The target is a DUF3253 domain-containing protein from Pseudomonadota.

Target sequence: MSQESEGHAPETIEQAILDLLTRREPGRTVSPMDVARALGSDHPDDWGPLMQPVRRAAVKLMKEGRLVITRKGRPVDPDDFRGVYRLSLPSDASPDDQGAGNSASV

Starting binder sequence: SNYEIVPILLEFSREYLRKKGIKDFEVKAYVPNGKELTLFAFKEVNGKVIAALALTINFREVTEEEREREIRKLKEHAAELLEIFIEKVRAN

All structures and binding outcomes here are computational predictions, and none has been measured.

Problem. How does F42M, in the binder's second strand, compare with the starting sequence?

Solution. It is predicted to destabilize the complex greatly, so the start remains the parent sequence. The phenylalanine rests against target H43 and P44, whereas the mutant cannot be placed reliably on the target. A flat ring may suit this patch better than a flexible chain.

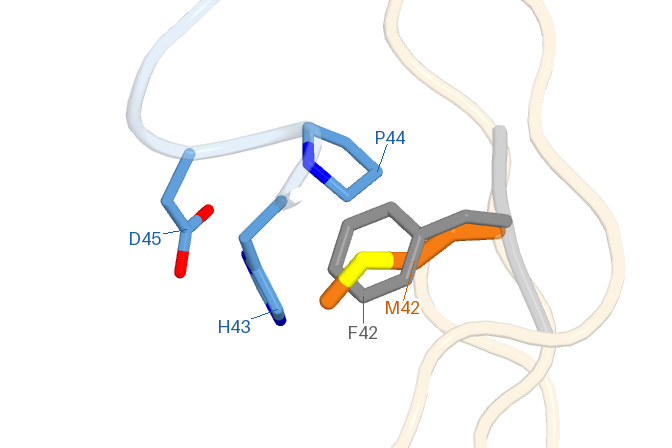
F42M is overlaid on the parent's pose near target H43, P44 and D45, with the old side chain gray, the new one orange and target residues blue. Throughout, dashed lines are the polar contacts of just the one model drawn; the description keeps to bonds found in a majority of the models.

Problem. What follows from Y30M/E36Q, in the binder's first and second strands?

Solution. A large destabilization is predicted, and neither edit is kept. Binder Y30 lies against target P49, while binder E36 touches target Q52 and forms a salt bridge with R56. The mutant has no dependable pose. Losing the ring, the charge or both could be responsible.

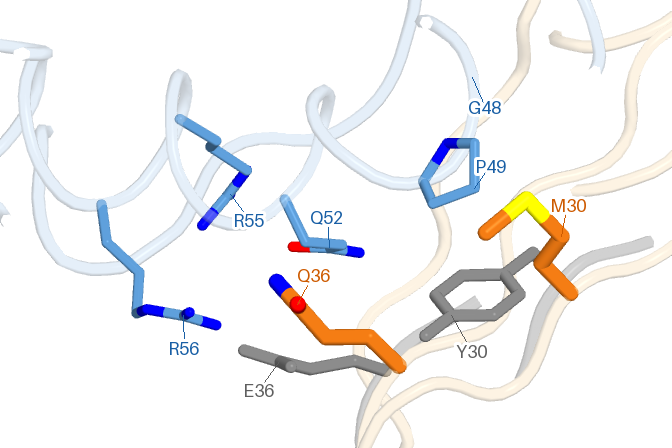
Y30M/E36Q is overlaid on the parent's pose near target P49, Q52 and R56.

Problem. What does R60T do in a binder loop?

Solution. The edit is predicted to destabilize the complex and is dropped. Arginine pairs with target D80 and leans against target R82 despite their like charges. Threonine only grazes R82, which suggests that the salt bridge and packing outweigh any repulsion.

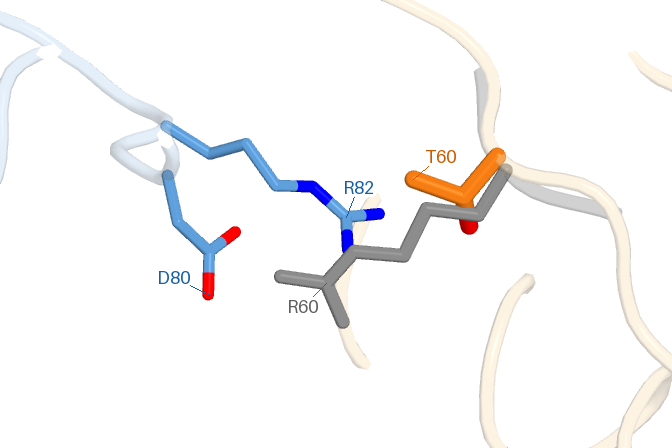
R60T is shown with target D80 and R82.

Problem. How does E70S, in the binder's second helix, fare?

Solution. The complex is predicted to be strongly destabilized, so the parent sequence stands. The glutamate forms a salt bridge with target R82, which a short, neutral serine presumably cannot replace. No trustworthy bound arrangement emerges for this mutant.

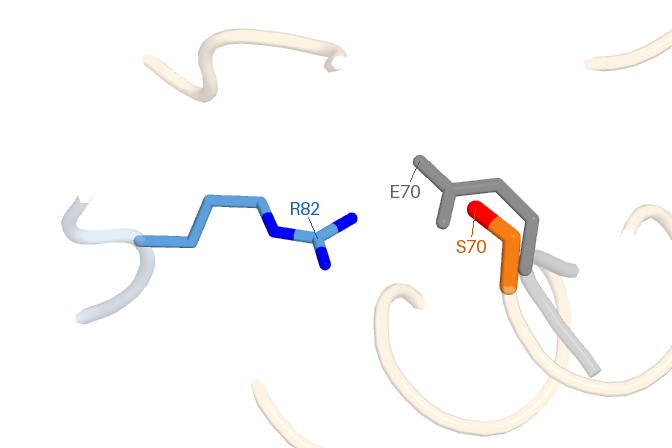
E70S is shown with target R82.

Problem. What is the effect of E44N/L55Y, in the binder's second and third strands?

Solution. Together they are predicted to destabilize the complex severely, and both are discarded. Binder position 44 gives up a glancing contact with target H43. Binder L55 covers target G83 and V84, but tyrosine meets only G83, and the bridge from binder R60 to target D80 disappears. The ring may fit this target loop poorly, though the edits are not separated.

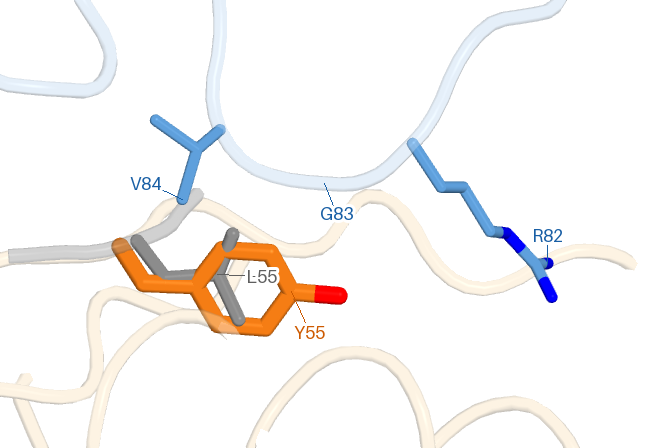
L55Y appears beside target R82, G83 and V84.

Problem. Where does V6T/F42Y, in the binder's first helix and second strand, rank?

Solution. Predicted stability is essentially unchanged, and the parent sequence is retained. Binder position 6 has no lasting target contact with either side chain. Binder Y42 preserves the packing against target H43 and P44, and also touches and hydrogen bonds to D45. Elsewhere, binder A52 reaches target P44 while binder I84 leaves target V84, so gains and losses may cancel.

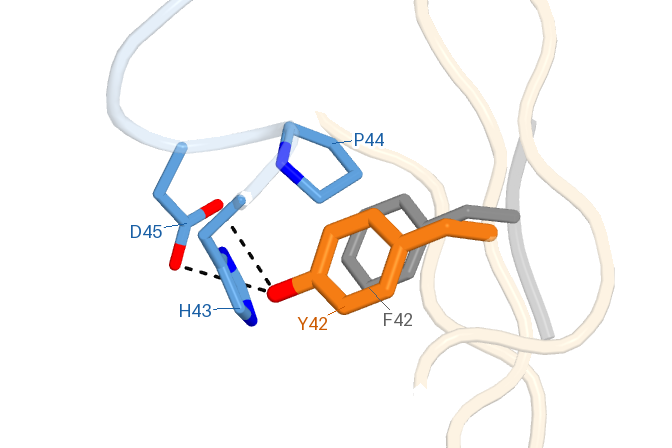
F42Y appears beside target H43, P44 and D45.

Problem. What happens with E36A, in the binder's second strand?

Solution. Alanine is predicted to destabilize the complex greatly and is rejected. It lacks both the length that meets target Q52 and the charge that pairs with target R56, and the mutant's placement is uncertain. This single edit indicates that the glutamate matters in its own right.

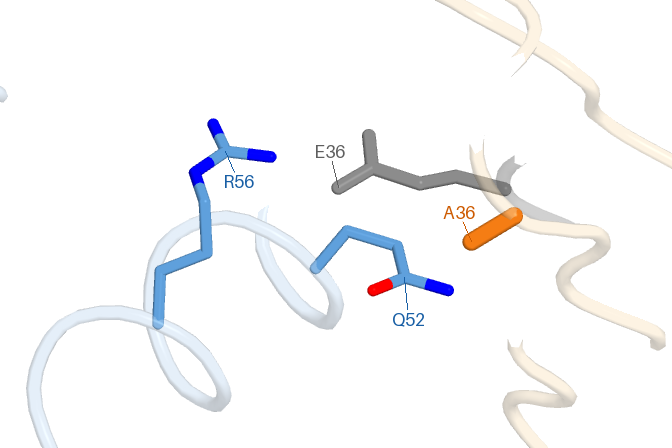
E36A is overlaid on the parent's pose near target Q52 and R56.

Problem. How does L53N/L81Q, in the binder's third strand and second helix, compare with the parent sequence?

Solution. This mutant is predicted to destabilize the complex and is set aside. Binder position 53 shifts from target M33 to M51, while position 81 still touches target V84. Binder F40 gains target G48, but binder F42 and I84 lose target H43 and V84, respectively. Polar amides probably suit these greasy surfaces less well than leucines, although neither edit can be blamed alone.

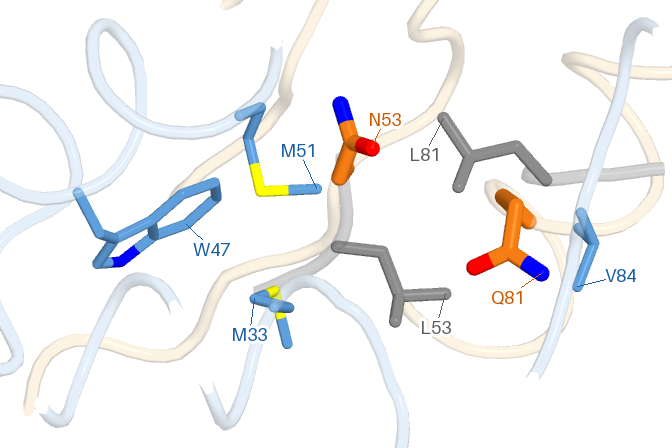
L53N/L81Q is drawn with target M33, W47, M51 and V84.

Problem. What comes of L55F, in the binder's third strand?

Solution. Destabilization is predicted, so leucine stays. Its contacts with target G83 and V84 vanish, and phenylalanine finds no consistent partner, although binder F40 picks up target G48. Taken with the tyrosine mutant, this suggests that the site prefers a branched aliphatic side chain to a ring.

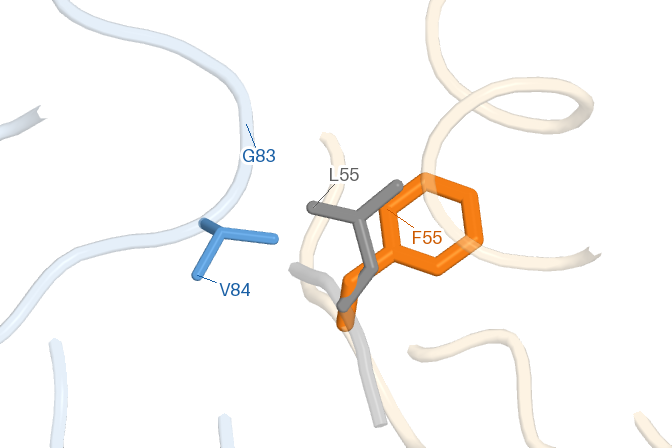
L55F is drawn with target G83 and V84.

Problem. How does the complex respond to E36T/L74D, in the binder's second strand and second helix?

Solution. It is predicted to be sharply destabilized, and neither edit carries forward. Binder T36 still touches target Q52 but has no bridge to R56. Binder D74 replaces leucine's packing against target R82 with a salt bridge, yet binder K73 now sits near that same positive charge, and binder R60 loses its bridge to target D80. The new ion pair apparently cannot repay these costs.

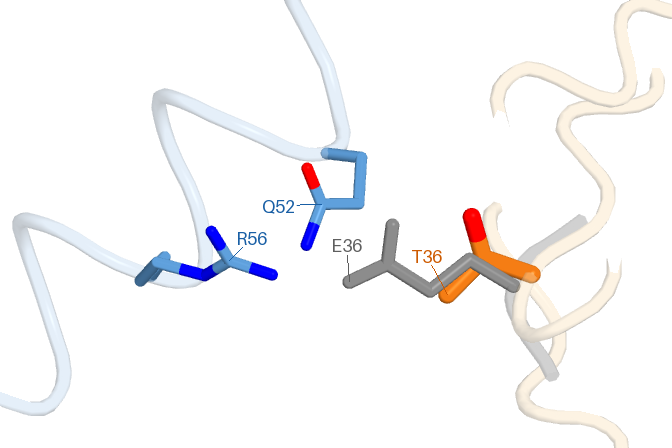
E36T is shown beside target Q52 and R56.

Problem. What does F40Y/F42Y do in the binder's second strand?

Solution. The pair is predicted to stabilize the complex, and this mutant becomes the parent sequence. Both rings stay against target P44, with binder Y42 also holding target H43, and each tyrosine hydrogen bonds to target D45. Binder Y40 also lies against D45, and binder T56 gains a backbone hydrogen bond to target R55. The hydroxyls seem to add polar bonding without sacrificing packing. F42Y made no clear difference alongside V6T, which hints at a role for F40Y or the combination, but F40Y is not tested alone.

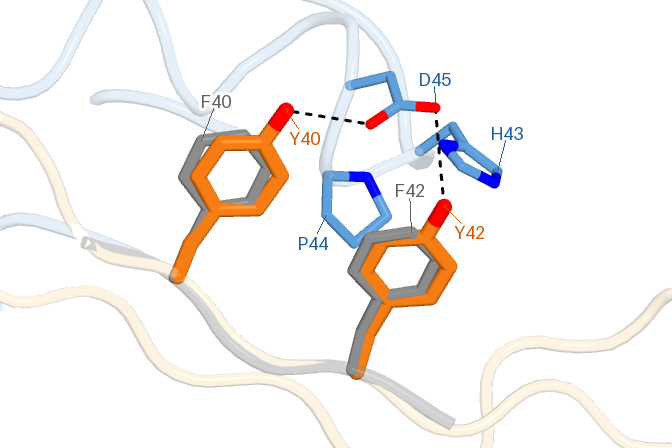
F40Y/F42Y is shown beside target H43, P44 and D45.

Problem. What is the result of Y42V in that same binder strand?

Solution. Valine is predicted to destabilize the complex, so tyrosine is kept. The smaller side chain touches target P44 but loses H43 and the hydrogen bond to D45. Binder Y40 also lets go of target D45, suggesting that the ring at position 42 helps position its neighbour.

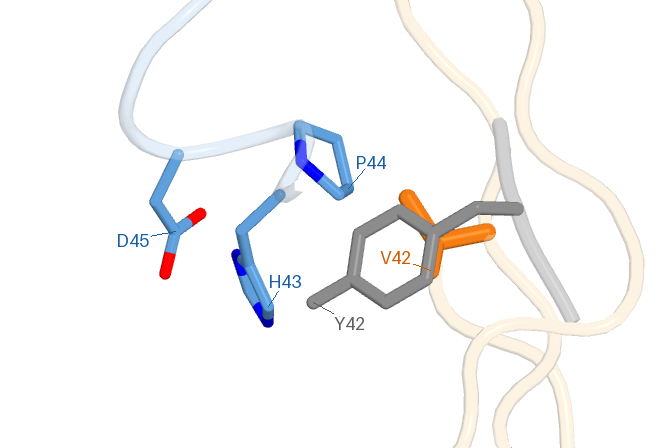
Y42V appears with target H43, P44 and D45.

Problem. How does E70Q, in the binder's second helix, compare?

Solution. A severe destabilization is predicted, and the edit is dropped. The salt bridge to target R82 gives way to no persistent contact, and binder R60 also stops resting against R82. Glutamine is nearly the size of glutamate yet fares poorly, as serine does, so the negative charge is probably what counts.

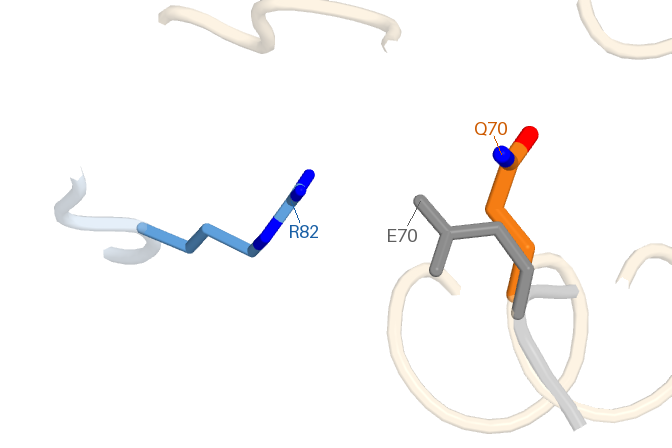
E70Q appears with target R82.

Problem. What follows from L37M, in the binder's second strand?

Solution. Methionine is predicted to stabilize the complex and joins the parent sequence. Both residues make a backbone hydrogen bond to target Q52, while binder T56 loses its backbone bond to target R55 in the mutant. These contacts do not explain the gain.

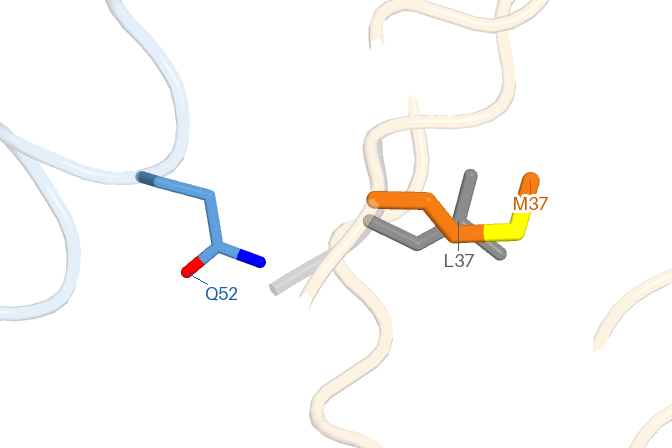
L37M is drawn beside target Q52.

Problem. How does N58T, in the binder's third strand, fare?

Solution. It is predicted to destabilize the complex greatly, so asparagine remains. The amide hydrogen bonds to target Q52, whereas threonine merely brushes target R55 and R82. A remaining hydrogen bond from binder T56 to target R55 is also lost. Threonine is polar too, but its hydroxyl may lack the necessary reach.

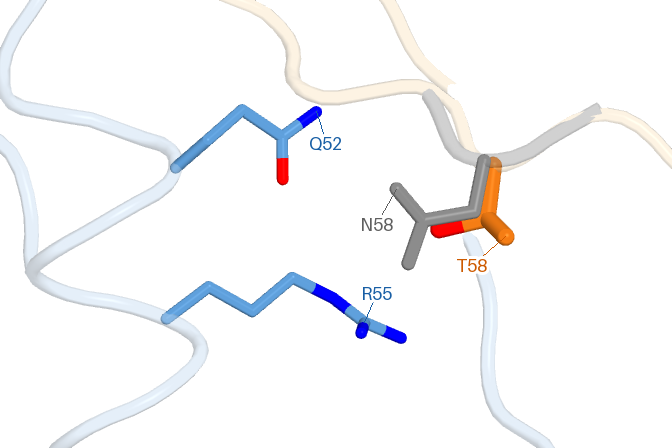
N58T is drawn beside target Q52 and R55.

Problem. What is the effect of L81M, in the binder's second helix?

Solution. The complex is predicted to be stabilized, and the edit enters the parent sequence. Methionine sits against target V84 as leucine does, and binder T56 regains its backbone hydrogen bond to target R55. A flexible side chain that stays nonpolar, unlike the earlier glutamine, may let the surfaces settle together more comfortably.

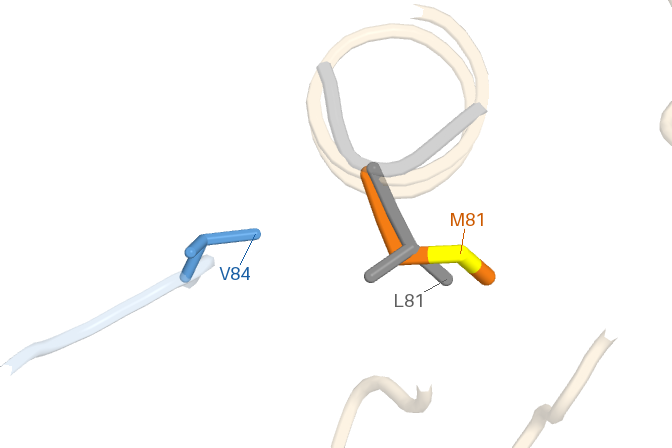
L81M is shown with target V84.

Problem. Where does E36V, in the binder's second strand, rank?

Solution. Valine is predicted to destabilize the complex strongly and is not kept. Contact with target Q52 survives, but the bridge to R56 does not. Binder M37 and T56 lose their backbone bonds to target Q52 and R55, respectively, and T56 parts from target M51. Every mutant lacking this glutamate fares much worse, so its charge plausibly anchors the neighbouring strands.

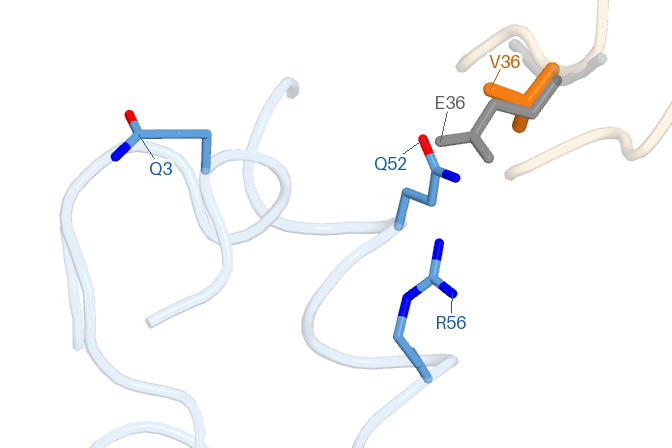
E36V is shown with target Q3, Q52 and R56.

Problem. What happens with A52I, in the binder's third strand?

Solution. The prediction is a large destabilization, leaving the parent sequence as it is. Alanine nestles against target W47, and isoleucine additionally reaches target M33 and P44. However, binder A54 loses target W47, and binder T56 loses its backbone bond to target R55. The extra bulk probably props the strand away from the target.

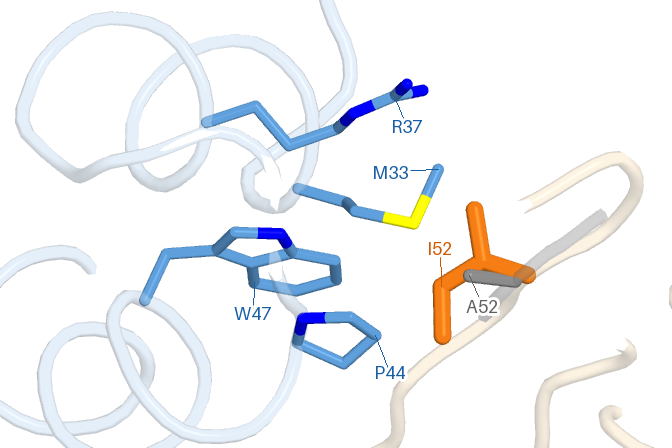
A52I appears among target M33, R37, P44 and W47.

The best design overall carries L37M/F40Y/F42Y/L81M and is predicted to form a far more stable complex than the start.

Final binder sequence: SNYEIVPILLEFSREYLRKKGIKDFEVKAYVPNGKEMTLYAYKEVNGKVIAALALTINFREVTEEEREREIRKLKEHAAEMLEIFIEKVRAN

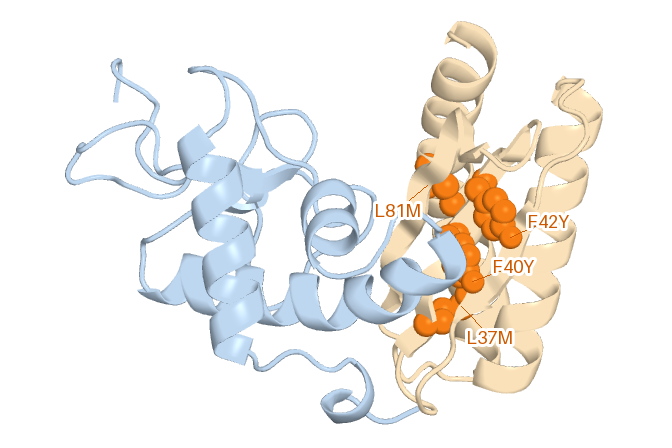
The whole final complex is shown with the target pale blue, the binder pale orange and the side chains that differ from the start as orange spheres.

Against this target, the predictions favor matched charges: glutamates at binder positions 36 and 70 for target R56 and R82, and arginine at binder position 60 for target D80. They also favor asparagine at binder position 58, whose amide reaches target Q52 alongside backbone hydrogen bonds from the binder's strands.

Around target H43, P44 and D45, the preferred arrangement is a pair of tyrosines at binder positions 40 and 42. Both supply ring packing, and Y40 retains the hydrogen bond to target D45 in the final model. The nonpolar contacts call for side chains of fitting size: binder A52 against target W47, binder L55 over target G83 and V84, and binder M81 beside target V84. Methionine is also favored at binder position 37, for reasons the contacts leave open.

The predictions argue against neutralizing the charges at binder positions 36, 60 and 70, removing the ring at 42, placing a ring at 55, enlarging 52 or shortening 58. Polar amides at 53 and 81 are disfavored as well, at least together. An added contact is a poor guide by itself, since the favored designs also preserve the salt bridges and close strand packing around it.